# Shaping a nanobody interface for TBC-8

The starting design is a 125-residue nanobody whose three binding loops, CDR1 to CDR3, lie across a mostly helical surface of TBC-8, a Rab GTPase-activating protein from Caenorhabditis elegans. All structures and binding effects described here are computed, not measured.

Target sequence: INTKEVRRMAWPYLLGLFEWNESPESRLEQFTSQYWQDIEEWRVLEAEVRRRDEEAFRAARARKAASPVREESCDVFEDPNEPTCSQHYDRENLITLFRANLHRIDKDVERCDRNLMFFSNKDNLESLRRVMYTYVRRNLEEGYTQGMCDLLAPLLVTFEDEALTLECFSLLMLRQRGKFPQRPGMSKCLLNLRSLIQVVDPQIYALISDIDYAQALSFAFRWFLLDFKRELSYECTYKVWEVIWAAQ

Starting nanobody: EVQLVESGGRLVRTGGSLRLSCAASGFTFDWYAMGWFRQAPGKEREVVAAISWSGDSTWHADFVKGRFTISRDNAKNTVYLQMNSLKPEDTAVYYCAADFSYGEDLYTPSAYDYWGQGTQVTVSS

The two are predicted to dock like this:
């Protein structure tokens, strides 16, 4: 049994999807069934999104080439992080919101971890896209935020199972929500880092103590936003993630 | 790795025809609108034609209208430019480009994220 097989077994328990005394077989079947149902539902919406993309092309065609200026008017796309009480959008608003999110996902998926052999296979890139689409469809009030693909990709590489990946990612995202810029969790992480530096290396603390802590520690912002994902090799990232997950 | 590889450029006589191909790899081709651009020596890159993600809608610059036709084959991840009734002023390096999938700007080079290396078309008098 290799390390990847151990991780496939252990990570769902570390993330809290399963209890340690739980045998998961029927739940895995339920996740897979629900996942493909969710895909059937949003494929209808995706088809409408693609028709809207065709209409946008035709509208741009109607404008003369000498007038390339885009309208600077208020973006019709609302902030996906803004709280709404709507769990049930009317169809036109749903399509519009989904379209904006899909465009952001598509751009990030095309750029995500392209150096990795796993994602040189287009089928795996399509799997990443499907899982991300499904997550965002379930969580439209949150919407897509840049960097989500960086957190999703290692899970998909490890599990090679889209439904399990989605469920584990959903739990990972609950842990991460306090770290986004509109939440106080990032400031707390930076304050805790400053306090650790004070204990571990008072000389470095003294060097940074006359600067605002957020400015002095801005180099660490990306560490906490992505749980070190962009700073480390995949193998090192996995080890860090396992420690973080086990500590909770 | 994203790659766009143009082919088919060569020397042709005035009035001749030529078909350019651009083979795409390393990305989800049928999500993107595609464009052909050209650049003559000492001139800025200019848009020649564009095609929607599905291929159902196309646009051609006025200076090539009726002479050039853009098309695509999503099964082969390839975009084409059929060039008829060629003129000496069509002499240029021709580039294909992607990341036009949302239809917001068909015309400026900065709206396109991925570019081929180009293929030389030379039209002799």
């Amino acid at each position: 049994i290799n390390t990847k097989e151990v991780r496939r077994m252990a990570w769902p328990y570390l993330l809290g999807l399963f209890e340690w005394n739980e045998s998961p077989e029927s739940r895995l079947e339920q996740f897979t069934s629900q996942y493909w149902q969710d895909i059937e539902e949003w494929r209808v919406l995706e088809a409408e999104v693609r028709r809207r993309d065709e209409e946008a092309f035709r509208a741009a065609r109607a404008r003369k080439a000498a007038s390339p200026v885009r309208e600077e008017s208020c973006d019709v796309f609302e902030d996906p992080n803004e709280p709404t009480c709507s769990q049930h959008y009317d169809r036109e608003n749903l399509i519009t919101l989904f379209r904006a999110n899909l465009h952001r996902i598509d751009k990030d998926v095309e750029r995500c971890d392209r150096n990795l052999m796993f994602f040189s296979n287009k089928d795996n890139l399509e799997s990443l896209r499907r899982v991300m689409y499904t997550y965002v469809r379930r969580n439209l009030e949150e919407g897509y935020t840049q960097g989500m693909c960086d957190l999703l990709a290692p899970l998909l590489v490890t599990f090679e199972d889209e439904a399990l990946t989605l469920e584990c990612f959903s739990l990972l995202m609950l842990r991460q929500r306090g770290k986004f810029p509109q939440r106080p969790g990032m400031s707390k992480c930076l304050l805790n880092l400053r306090s650790l530096i004070q204990v571990v290396d008072p000389q470095i603390y003294a060097l940074i103590s006359d600067i605002d802590y957020a400015q002095a520690l801005s180099f660490a912002f990306r560490w906490f936003l992505l749980d070190f994902k962009r700073e480390l090799s995949y193998e090192c990232t996995y080890k860090v993630w396992e420690v973080i997950w086990a500590a909770q | 790795e994203v790659q766009l590889v143009e082919s088919g450029g060569r020397l042709v006589r005035t009035g001749g025809s030529l078909r350019l191909s651009c083979a795409a790899s390393g990305f989800t081709f049928d999500w993107y609108a595609m464009g052909w651009f050209r650049q003559a020596p000492g001139k800025e890159r200019e848009v020649v034609a564009a095609i929607s993600w599905s291929g159902d809608s196309t646009w051609h610059a006025d200076f090539v209208k009726g002479r050039f036709t853009i098309s695509r084959d999503n099964a082969k991840n390839t975009v084409y430019l059929q060039m008829n009734s060629l003129k000496p002023e069509d002499t240029a390096v021709y580039y294909c480009a992607a990341d036009f999938s949302y239809g917001e700007d068909l015309y400026t080079p900065s709206a396109y994220d991925y570019w081929g290396q180009g293929t030389q078309v030379t039209v002799s008098s």

Numbering runs sequentially along each chain, without an antibody numbering scheme, and residues belong to the binder unless assigned to the target.

Ala33, Ala50, Ser52, Ser57 and Leu106 gather around target Phe57, while Ser52, Ser54 and Ser57 hydrogen-bond to target Glu54. On one side, CDR1 reaches target Glu110; on the other, CDR3 extends to target Lys64 and Arg70. This design is the current lead until a trial improves on it.

## CDR2 and the acidic patch

Trial 1 makes W53R/S101L. Trp53 lies against target Arg50 and Asp53, hydrogen-bonding to the target's Arg50 backbone and Glu54; Ser101, in CDR3, has no stable partner. Predicted affinity after these edits is reduced, and both are dropped. Arg53 brings a positive charge beside target Arg50, while Leu101 finds no lasting contact. Repulsion and lost aromatic packing are plausible causes, although the edits are not separated.

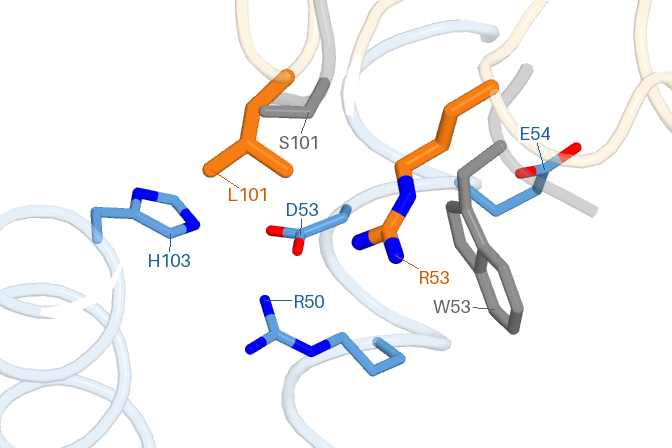
W53R/S101L near target Arg50, Asp53, Glu54 and His103, with old side chains in gray, new ones in orange and target residues in blue. Here and below, any dashes link polar atoms that lie close in one sampled model; the description keeps to bonds found in a majority of the models.

Trial 2, D56G, removes a carboxylate that sits close to the like charge of target Glu54. In this model, the edit appears to leave the binder no better or worse at binding, and it is not kept. Gly56 only grazes that glutamate. The repulsion may be mild, or glycine's flexibility may offset its relief.

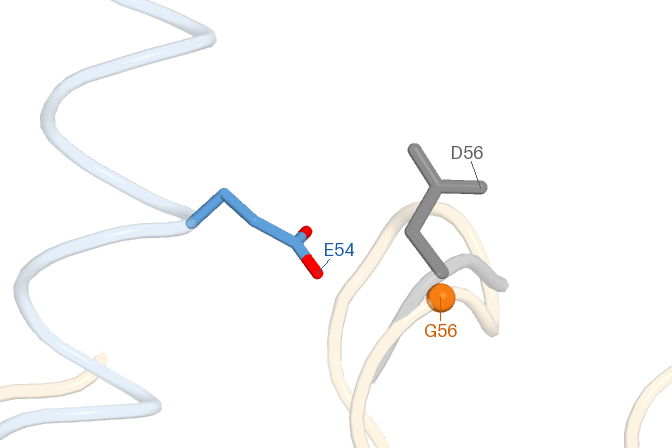
D56G beside target Glu54.

## CDR1 and the start of CDR3

Trial 3 makes T28K/G103I. Thr28 hydrogen-bonds to target Glu110 through both backbone and side chain, and Gly103 skims target Ala56, Phe57, Ala60 and Arg63. Taken together, the edits probably disfavor predicted binding, so the current lead stands. Lys28 keeps only the backbone bond, and Ile103 presses against target Asp53, Ala56 and Phe57. Asp113 gains a salt bridge to target Lys107, but Gly26 loses target Arg114 and Tyr107 loses target Lys64. The added bulk may shift the loops.

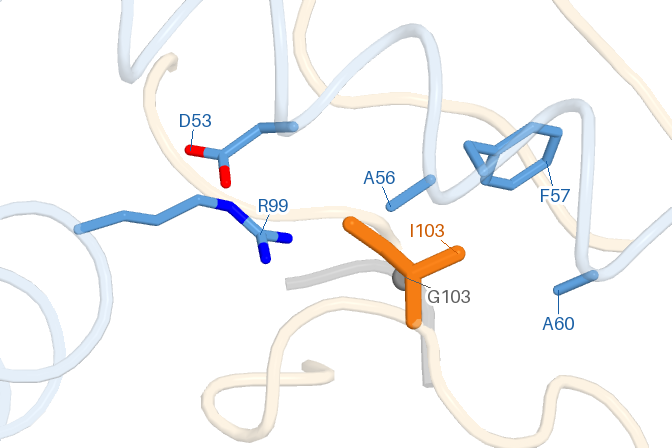
G103I among target Asp53, Ala56, Phe57 and Ala60.

Trial 4, T28R/S101D, again replaces the threonine bonded to target Glu110, along with the unengaged Ser101. When these edits are applied, binding is predicted to strengthen, and the variant becomes the current lead. Arg28 hydrogen-bonds to target Tyr133 and lies along target Arg129 despite their like charges, while Asp101 forms a salt bridge with target Arg99. Arginine's long reach, the new charge pair, or both could explain the gain.

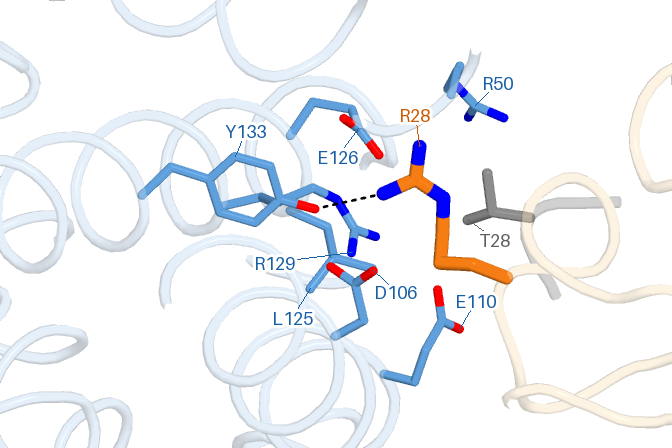
T28R with target Glu110, Glu126, Arg129 and Tyr133.

Trial 5 makes I51F/F100D. Ile51, in CDR2, just brushes target Phe57. Phe100 rests against target Arg99 and His103, with a backbone hydrogen bond to the former. For this pair, the computed binding verdict is strongly unfavorable, and it is discarded. The binder can no longer be placed reliably, so contacts cannot explain the result. A larger residue at 51 might disturb the fold beneath CDR2, or losing the ring at 100 might loosen CDR3.

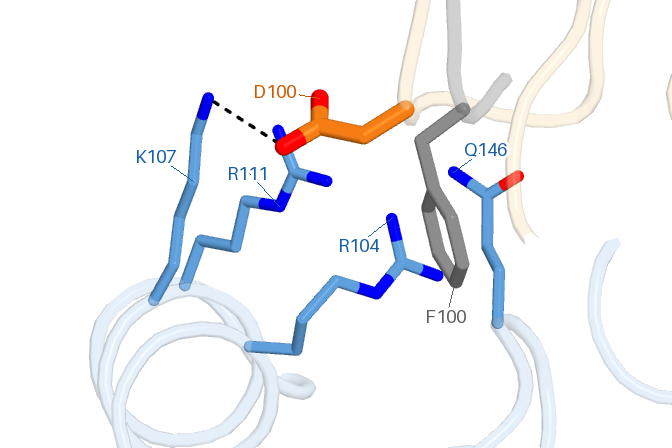
F100D near target Arg104, Lys107 and Arg111, with the old binder laid onto the new pose.

## CDR3 along the target helix

Trial 6 makes D101S/Y107W. Asp101 pairs with target Arg99. Tyr107 lies against target Ala60 and Lys64 and hydrogen-bonds to the backbone of target Ala60 and Arg61. Predicted affinity after these edits is improved, so the current lead now carries T28R/Y107W, with serine restored at 101. The salt bridge and those hydrogen bonds disappear, while Trp107 covers target Ala60, Arg61 and Lys64. Its broad ring may suit the methyl group and long aliphatic stems there, and the bridge appears dispensable in this combination.

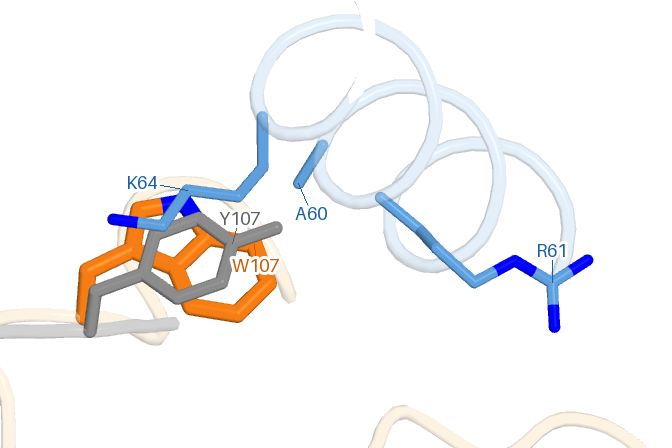
Y107W against target Ala60, Arg61 and Lys64, with the old binder laid onto the new pose.

Trial 7 makes A33S/L106F/W107Y. Ala33, in CDR1, and Leu106 both touch target Phe57, and Trp107 covers the patch just described. In this model, the edits leave binding about the same, and none is kept. Ser33 retains its contact, Phe106 spans target Phe57, Ala60 and Arg61, and Tyr107 meets target Lys64 and Arg70. Wider coverage at 106 may compensate for a smaller ring at 107.

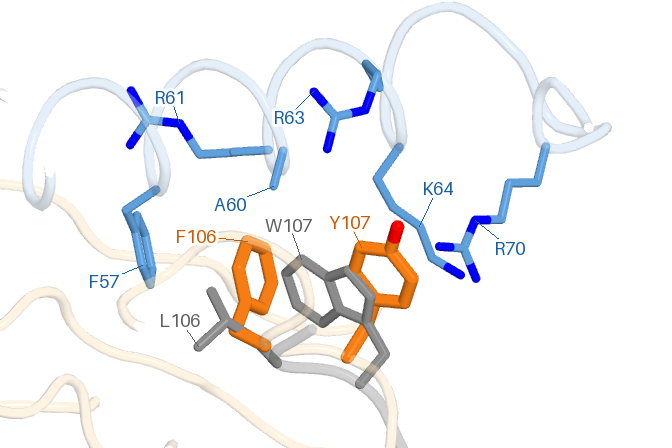
L106F/W107Y with target Phe57, Ala60, Arg61, Lys64 and Arg70.

Trial 8, L106F/W107Y/A111E, changes the same two helix-facing CDR3 residues along with Ala111, which has no regular target contact. Taken together, the edits appear binding-neutral in the prediction, and the current lead stands. Phe106 again spans target Phe57, Ala60 and Arg61, Tyr107 touches target Ala60 and Lys64, and Glu111 finds no partner. The same trade between neighboring rings could be at work.

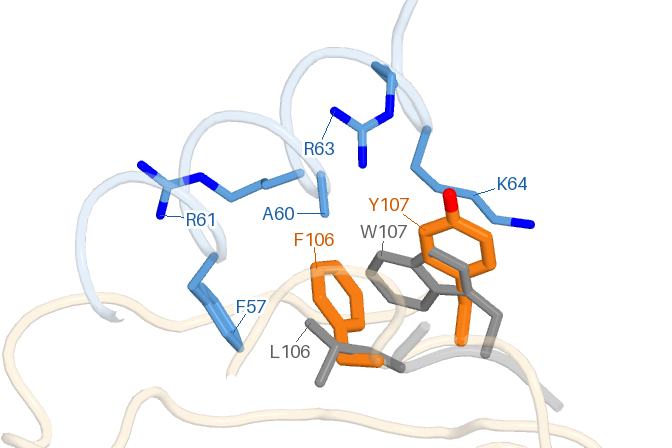
L106F/W107Y with target Phe57, Ala60, Arg61 and Lys64.

## The CDR1 and CDR3 flanks

Trial 9 makes F27Y/F63S/L106F. Phe27 touches target Glu110, the framework residue Phe63 has no stable target contact, and Leu106 meets target Phe57. When these edits are applied, modelled binding should persist roughly unchanged, so they are set aside. Tyr27 settles among target Val109, Lys122, Leu125 and Glu126, hydrogen-bonding to target Glu110 and Glu126, and Phe106 stretches as far as target Lys64. However, Trp31 loses target Arg50 and Trp107 loses target Arg61, which may cancel the gains.

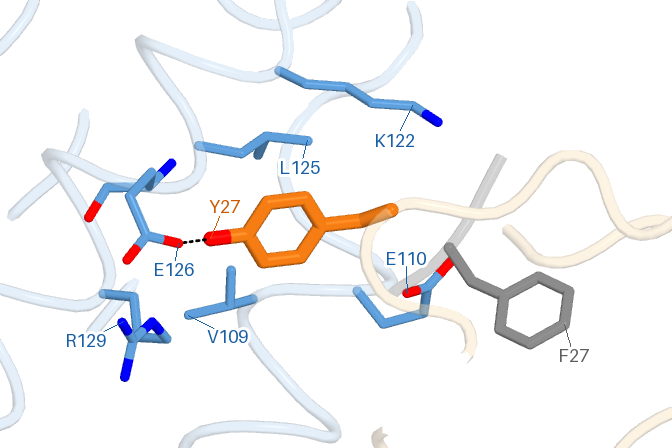
F27Y among target Val109, Glu110, Lys122, Leu125 and Glu126.

Trial 10 makes F27Y/F100E/L106F. In the current lead, the old residues touch target Glu110, Lys107 and Phe57, respectively. For this combination, the computed binding verdict is neutral, and nothing is carried forward. Tyr27 hydrogen-bonds to target Glu126 and Arg129, Glu100 forms salt bridges with target Lys107 and Arg111, and Phe106 broadens its contact. Polar groups must shed water to pair, which may explain why the added bonds bring no clear benefit.

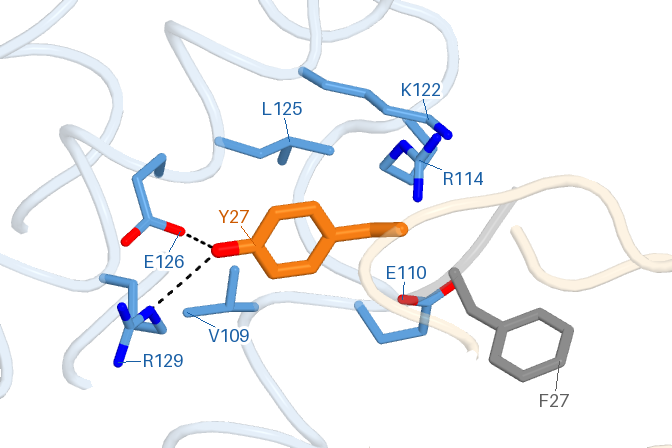
F27Y with target Glu110, Leu125, Glu126 and Arg129.

Trial 11, F63S/F100E/W107Y, replaces the framework phenylalanine, the ring against target Lys107, and the tryptophan over target Ala60, Arg61 and Lys64. Predicted affinity is essentially unchanged, and the current lead stays. Glu100 pairs with target Lys107, and Tyr107 hydrogen-bonds to the backbone of target Ala60. Meanwhile Ser57 loses its backbone bond to target Glu54, and Trp59 parts from target Lys64. These look like exchanges of similar value.

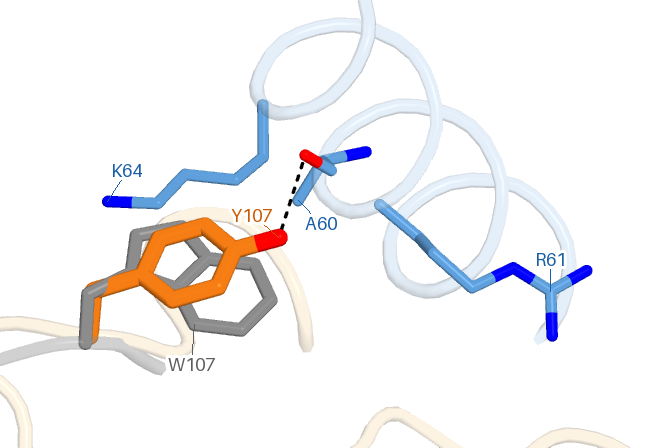
W107Y beside target Ala60, Arg61 and Lys64.

Trial 12 makes F27Y/W31F/L106F, whose old residues touch target Glu110, Arg50 and Phe57, respectively. In this model, the edits appear to leave the binder better at binding, and all three enter the current lead. Tyr27 makes only glancing contact, but Phe31 fits against target Arg50, Asp106 and Arg129. Phe106 covers target Phe57, Ala60 and Arg61, and Asp105 gains a salt bridge to target Arg63. Comparison with trials 9 and 10 suggests that the smaller ring at 31 helps CDR1 settle, but those variants carry other edits, so W31F is not isolated.

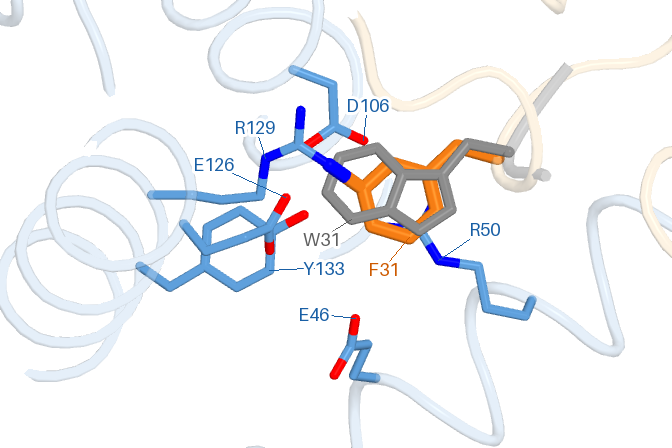
W31F among target Arg50, Asp106 and Arg129.

## The rim and the center

Trial 13, T108E, changes a CDR3 threonine with no consistent target partner. Taken on its own, the edit is predicted to be binding-neutral, and it is not kept. Glu108 pairs with target Arg70 but also approaches target Glu72, and Asp105 loses its bridge to target Arg63. Attraction and repulsion may balance on this mixed-charge rim.

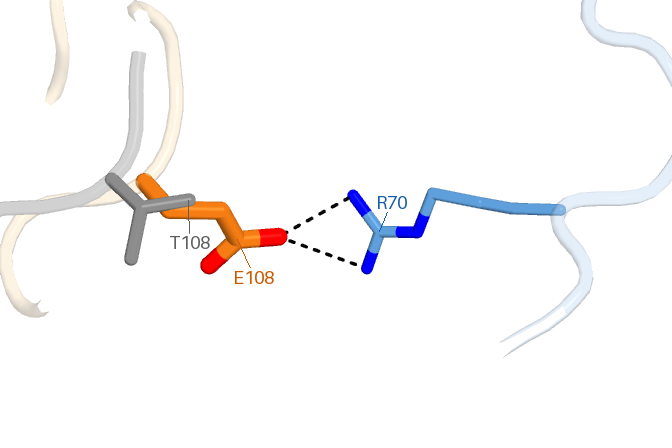
T108E beside target Arg70.

Trial 14 makes W53Q/Y102L. Trp53 lies against target Arg50 and Asp53 and bonds to that arginine's backbone, while Tyr102 touches target Asp53 and His103. When these edits are applied, modelled binding probably weakens, and the current lead stands. Gln53 keeps target Asp53 but loses target Arg50, and Leu102 meets target Arg99 and His103. Ser57 loses its hydrogen bonds to target Glu54, although Gln53 and Ser54 gain backbone bonds to it. One or both rings may help hold this region in register.

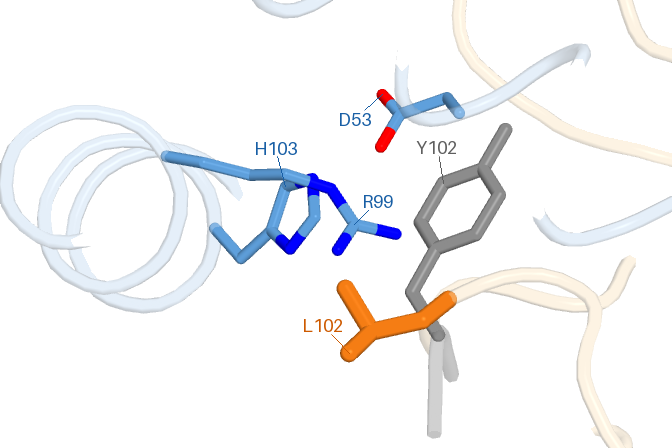
Y102L with target Asp53, Arg99 and His103.

## The interface as a whole

The best design comes from trial 12 and carries F27Y/T28R/W31F/L106F/Y107W. It is predicted to bind far better than the starting nanobody, with a confidently modelled interface in which Arg28 now forms a salt bridge with target Glu126.

Final nanobody: EVQLVESGGRLVRTGGSLRLSCAASGYRFDFYAMGWFRQAPGKEREVVAAISWSGDSTWHADFVKGRFTISRDNAKNTVYLQMNSLKPEDTAVYYCAADFSYGEDFWTPSAYDYWGQGTQVTVSS

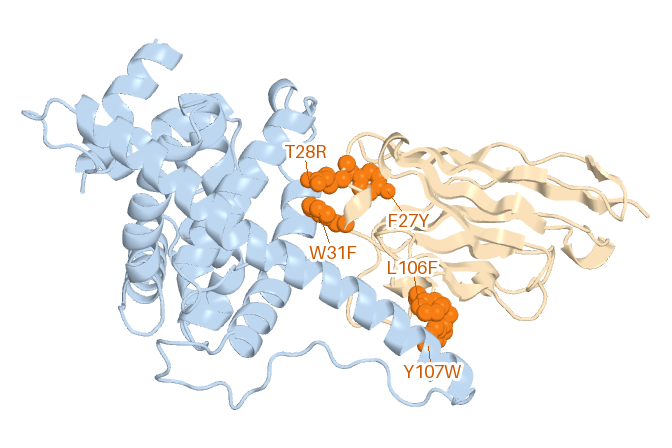
The final complex, with the target in pale blue, the binder in pale orange and side chains that differ from the start as orange spheres.

The predictions favor a binder that surrounds target Phe57 and offers small hydrogen-bonding side chains to target Glu54, as the unedited serines at 52, 54 and 57 do. They favor keeping Trp53 and Tyr102 beside target Asp53, and laying Trp59, Phe106 and Trp107 along the target helix from Phe57 to Lys64, although tyrosine at 107 serves comparably in some combinations. In CDR1, the favored combination has a long arginine at 28 and phenylalanine at 31, with less evidence for tyrosine at 27.

The changes to avoid, each seen only alongside another edit, are arginine at 53, especially the I51F/F100D pair, and probably T28K/G103I and W53Q/Y102L. Extra salt bridges from glutamate at 100 or 108 bring no clear predicted gain. Although this surface is highly charged, the predictions chiefly favor well-fitted aromatic rings around a preserved hydrogen-bond network.